# Tuning a nanobody against a DUF2769 protein

The target is a DUF2769 domain-containing protein from Methanovulcanius yangii, or possibly one domain of it: MEKFLEMQKKMEEMSPEEKSEMIAKLRGMCICPQCASYTECMKEKDELIYCATGQSECLVRMKECICDECPVKPMMGLINTSYCMQGSEKELRGL

The starting binder is a 123-residue nanobody: QVQLQESGGGLVQAGGSLRLSCAASERTSIFSRMGWFRQAPGREREFLAQINSRGSYMYYAESVKDRTTISRDNAKNTVYLEMNNLNADDTGIYFCAAALLFRLRRADKVDYWGQGTQVTVSS

The site on the target combines a helical stretch from Pro16 to Arg27 with a mix of helix and loop from Glu44 to Glu57, which includes the acidic loop residues Asp46, Glu47 and Glu57. Both chains are numbered sequentially, with no antibody numbering scheme. Every structure and binding outcome here is a prediction from a modeled complex, and none is measured.

## The CDR loops across the site

The first candidate is Leu100→Asp in CDR3, and its predicted engagement of the target wanes. The binder's leucine rests against target Pro16 and Lys19, whereas the aspartate variant finds no reliable pose. In this arrangement, a charged group may be a poor substitute for nonpolar contact. The starting design remains the running best.

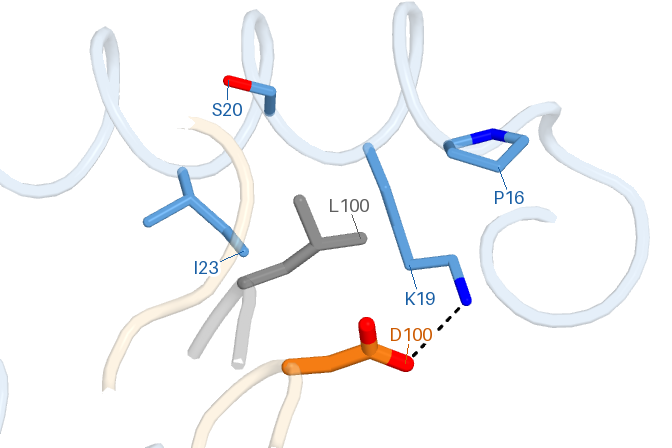
Leu100→Asp near target Pro16, Lys19, Ser20 and Ile23, with the old side chain gray, the new one orange and target residues blue. The close-ups each come from a single predicted structure, whose polar contacts are dashed; only those that persist from model to model count as bonds in the text.

Arg33→Gly, in CDR1, is scored against the running best, and its predicted binding is judged worse. The arginine hydrogen-bonds to the backbone of target Lys45 and forms a salt bridge with target Asp46. Glycine has no side chain for either job, and the complex becomes uncertain.

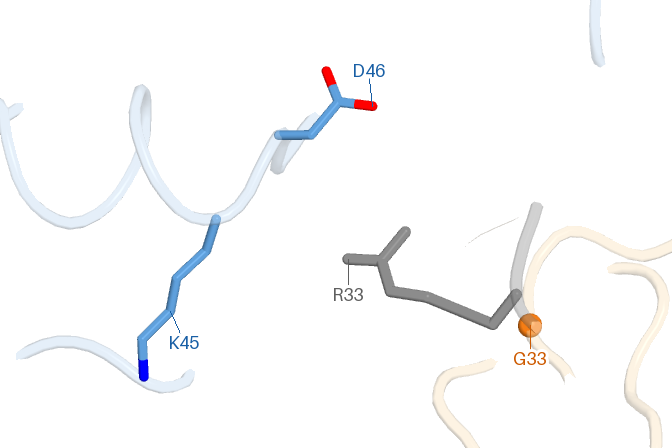
Arg33→Gly beside target Lys45 and Asp46.

Our model estimates that Tyr57→Gly, in CDR2, diminishes binding. The tyrosine lies against target Glu44 and Lys45, whose side chains offer hydrocarbon stretches for a ring to cover. Losing that cover may be why no dependable pose emerges.

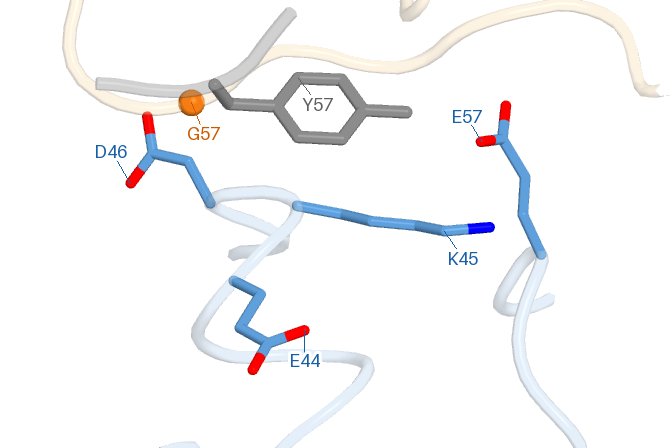
Tyr57→Gly with target Glu44, Lys45, Asp46 and Glu57.

With Leu101→Gly in CDR3, predicted engagement intensifies. The leucine contacts target Ile23, Ala52 and Thr53, while glycine only grazes Thr53, and the pose shifts. Binder Glu26 leaves its like-charge neighbor, target Glu17, and meets target Pro16, which binder Val2 releases. Binder Arg27 now leans on target Glu17, and binder Ser29 hydrogen-bonds to target Ser20 as Ile30's backbone bond to it disappears. Removing bulk plausibly lets the nanobody settle more comfortably. This becomes the running best.

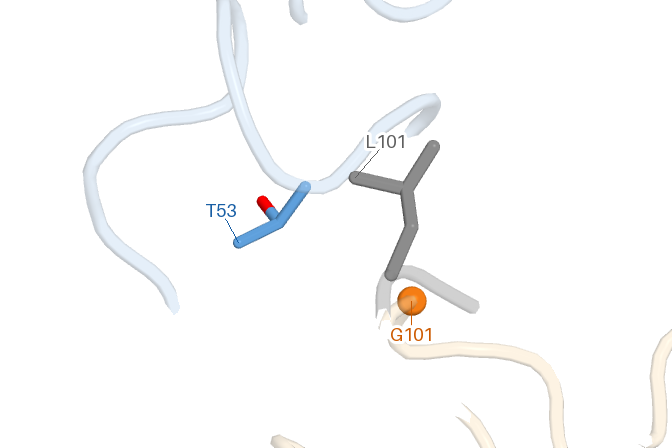
Leu101→Gly near target Thr53, with the old binder laid onto the new pose.

## CDR3 and the target's Thr53–Glu57 stretch

Arg103→Phe is judged far worse than the running best in predicted binding. The binder's arginine hydrogen-bonds to target Gln55 and lies along both Gln55 and Glu57. Phenylalanine cannot make that bond, which may matter in this design, and the variant has no convincing pose.

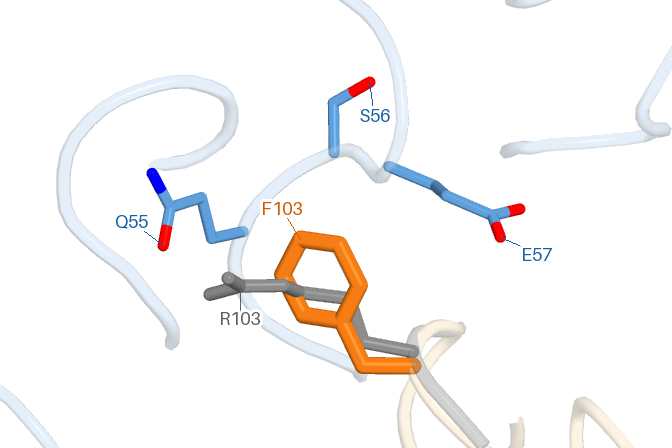
Arg103→Phe beside target Gln55, Ser56 and Glu57.

The model estimates that Phe102→Met sharply reduces binding. The binder's ring nestles against target Glu47, Tyr50 and Thr53, and with methionine the pose is uncertain. Both side chains are hydrophobic, so this patch probably prefers a flat, rigid shape to a flexible chain.

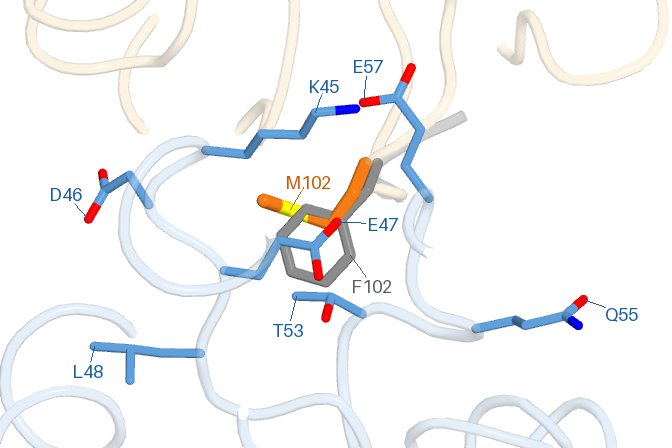
Phe102→Met laid onto the earlier design's pose, with target residues including Glu47, Leu48 and Thr53.

## CDR2 and CDR1 along the target helix

Predicted engagement rises greatly with Ser53→Trp in CDR2. The serine has no steady contact, but tryptophan reaches far enough to lie against target Arg27 and hydrogen-bond to target Asp46. An indole suits both, with a broad face for arginine and an NH for a carboxylate.

Elsewhere, binder Glu26 gains close contact and a salt bridge with target Lys19, binder Arg27 meets target Ser20, and binder Arg54 no longer sits near the like charge of target Arg27. The running best is now Leu101→Gly/Ser53→Trp.

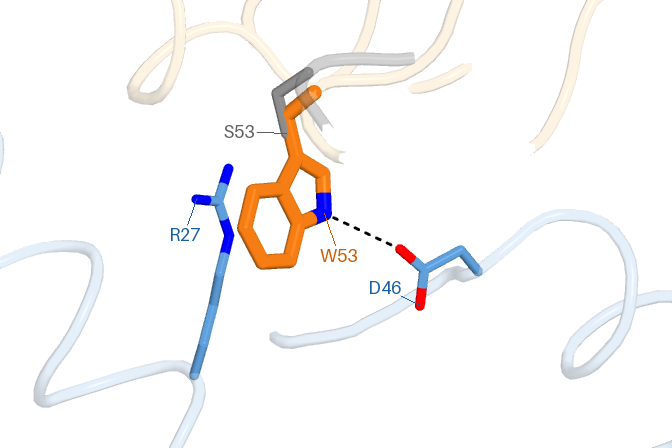
Ser53→Trp with target Arg27 and Asp46.

Ser56→Thr, also in CDR2, is judged about equivalent in predicted binding. Either side chain only brushes target Asp46, so the extra methyl group seems to have little to gain or disturb. Serine stays.

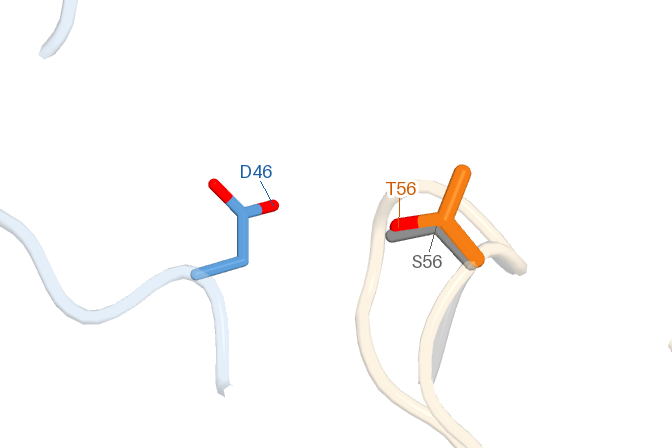
Ser56→Thr near target Asp46.

The model estimates that Glu26→Tyr, in CDR1, greatly diminishes binding. Tyrosine touches target Pro16 and Lys19 and hydrogen-bonds to the lysine, but it gives up glutamate's salt bridge. Binder Arg27 also loses target Pro16, and binder Ile30 loses target Lys19 and Ile23. The ring apparently cannot repay the lost charge pair and its neighbors' contacts.

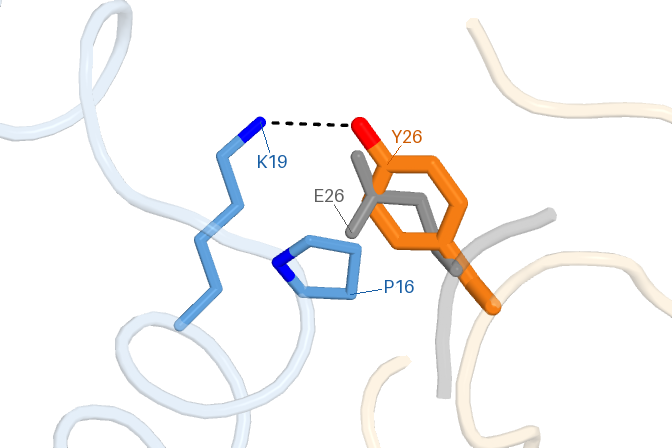
Glu26→Tyr beside target Pro16 and Lys19.

## CDR3 positions 100 and 103

Leu100→Asp returns on the current running best, and predicted engagement strengthens. Binder position 100 has left target Pro16 and Lys19, and both leucine and aspartate merely skim target Thr53. The leucine thus has little packing left to lose, though the contacts do not explain the gain. Asp100 joins Gly101 and Trp53 in the running best.

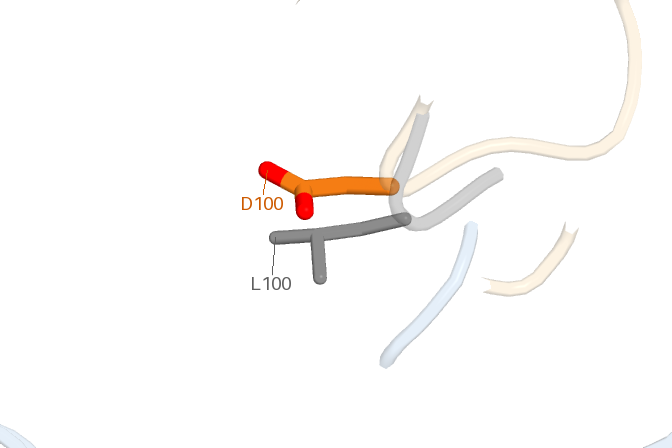
Leu100→Asp, with no target residue close enough to be drawn.

Arg103→Phe is also scored again, and its predicted binding is judged about the same. The arginine now hydrogen-bonds to the backbone of target Ser56 and rests on target Glu57, while phenylalanine lies against both. Packing may compensate for the lost bond here. Trp53 and Asp100 have both arrived since the earlier attempt, so neither alone can be credited with this tolerance. Arginine is kept.

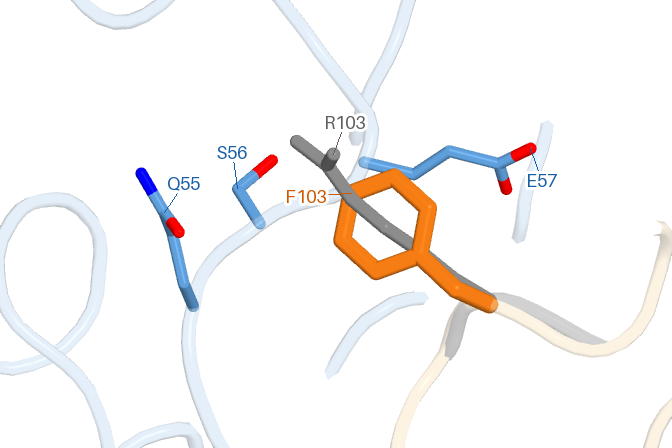
Arg103→Phe with target Gln55, Ser56 and Glu57.

## Around target Asp46 and Ser20

Our model estimates that Arg54→Ser, in CDR2, cuts binding substantially. The arginine forms a salt bridge with target Asp46. Serine still hydrogen-bonds there, but the charge pairing goes, as does binder Asn52's hydrogen bond to the same aspartate. A neutral donor appears insufficient.

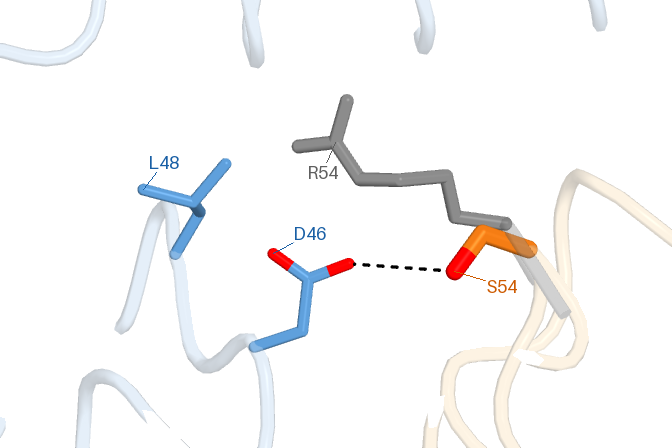
Arg54→Ser near target Asp46 and Leu48.

Predicted engagement persists essentially unchanged when Ser56→Thr is repeated. Binder Ser56 now hydrogen-bonds to target Asp46, whereas threonine makes only glancing contact. That bond therefore seems to contribute little, and serine again stays.

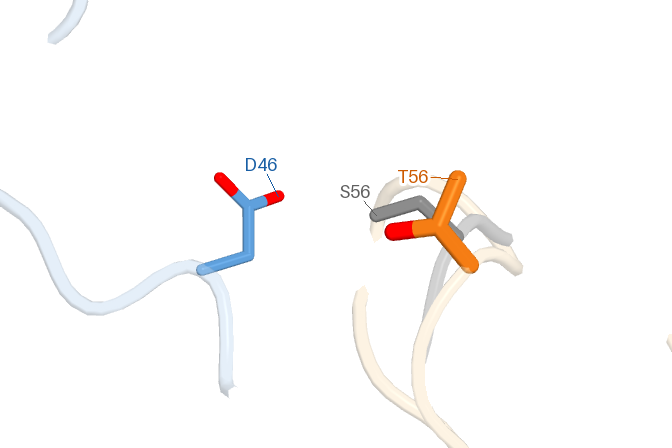
Ser56→Thr beside target Asp46.

The binder's Arg27→His, in CDR1, is judged worse in predicted binding. Arginine stretches across target Pro16 and Ser20, but the shorter histidine keeps only Ser20. Reach along the helix is the likely difference.

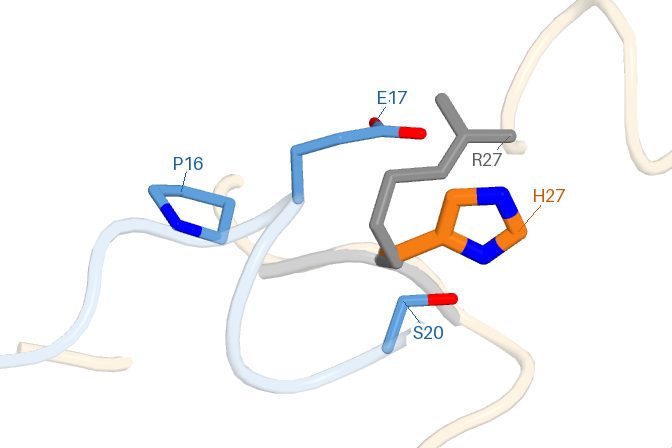
Binder Arg27→His with target Pro16, Glu17 and Ser20.

The model estimates that Asn52→Ala, in CDR2, weakens binding severely. The asparagine hydrogen-bonds to target Asp46, which alanine's methyl group cannot do, and no reliable pose remains. This bond appears to matter much more than the one from binder Ser56.

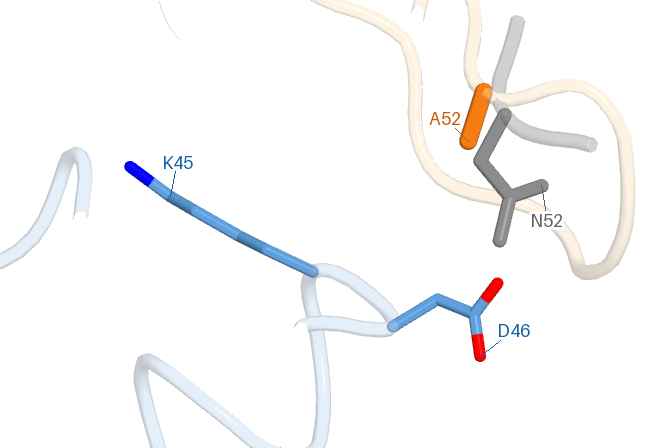
Asn52→Ala near target Lys45 and Asp46.

With Arg54→Phe, predicted engagement falls steeply. The salt bridge to target Asp46 is no longer possible, and the variant cannot be placed with confidence. Since both a small polar group and a large ring fare badly, positive charge looks more important than size alone.

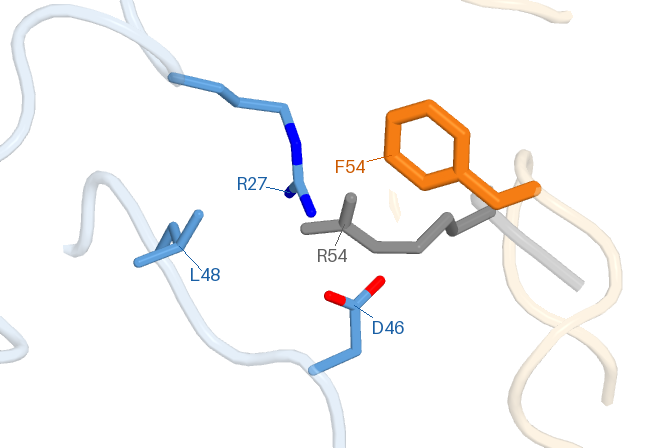
Arg54→Phe with target Arg27, Asp46 and Leu48.

Arg33→Asp is judged far worse in predicted binding. In the running best, this arginine hydrogen-bonds to the backbone of target Lys45. Aspartate is shorter, cannot donate that bond and brings negative charge toward an acidic loop. As with glycine, the pose is uncertain, suggesting a need for a long hydrogen-bond donor.

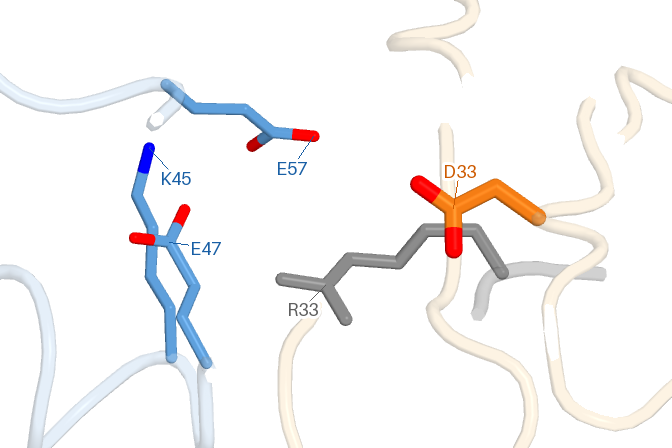
Arg33→Asp near target Lys45, Glu47 and Glu57.

The model estimates that Arg54→Asn greatly reduces binding. Asparagine hardly reaches target Asp46, and binder Asn52 again loses its hydrogen bond there. Arg54 may both supply the complementary charge and help hold its neighbor in position.

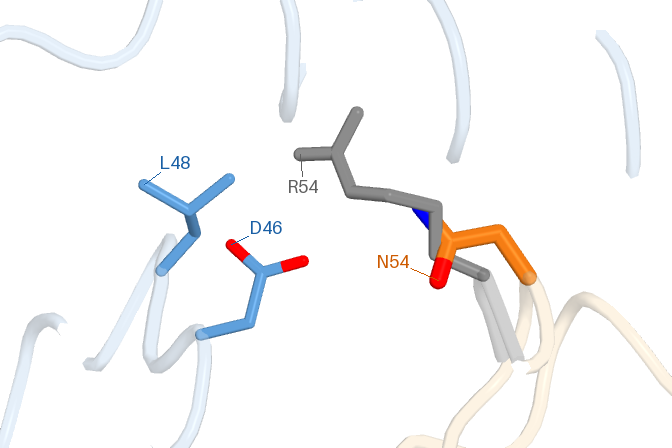
Arg54→Asn beside target Asp46 and Leu48.

## CDR1 at target Lys19

Predicted engagement drops sharply with Glu26→Asp. The binder's glutamate lies against target Lys19 and forms a salt bridge with it. Aspartate keeps the charge but is one methylene shorter, and yields no trustworthy pose. Together with the tyrosine result, this suggests that both charge and reach matter.

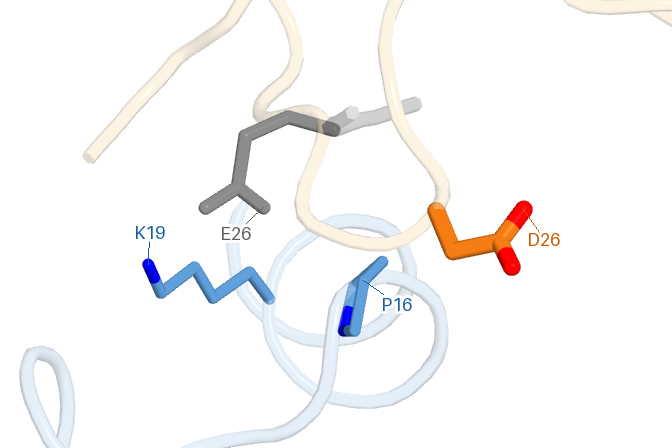
Glu26→Asp laid onto the earlier design's pose, with target Pro16 and Lys19.

## What the target wants

The overall best design is Ser53→Trp/Leu100→Asp/Leu101→Gly: QVQLQESGGGLVQAGGSLRLSCAASERTSIFSRMGWFRQAPGREREFLAQINWRGSYMYYAESVKDRTTISRDNAKNTVYLEMNNLNADDTGIYFCAAADGFRLRRADKVDYWGQGTQVTVSS

It is predicted to bind far better than the starting nanobody, and its modeled interface is a confident one.

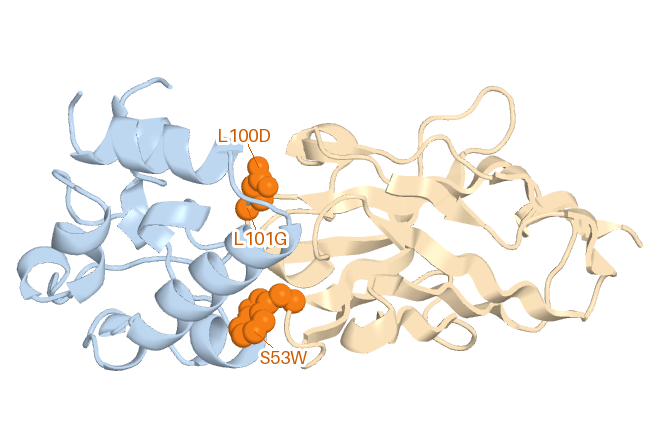
The whole final complex, with the target pale blue, the binder pale orange and side chains that differ from the start as orange spheres.

The predictions favor a polar cluster around target Lys45 and Asp46. The binder's Arg54 supplies positive charge, Asn52 a hydrogen bond and Arg33 a long donor that reaches the backbone. They also favor rings at three binder positions: Trp53 against target Arg27, Tyr57 against target Lys45, and Phe102 against target Glu47, Tyr50 and Thr53. Along the target helix, they prefer long side chains, with binder Glu26 pairing with Lys19 and binder Arg27 spanning Pro16 and Ser20.

In CDR3, the modeled target prefers glycine to leucine at binder position 101, and aspartate at 100 only in the later, shifted arrangement. Binder position 56 accepts serine or threonine, while 103 tolerates phenylalanine only in the final background. The predictions argue against neutralizing binder Arg54 or Glu26, removing the donors at 33 and 52, or giving up the rings. Even conservative swaps such as Glu26→Asp and Phe102→Met are disfavored, probably because reach and shape count as much as chemical class.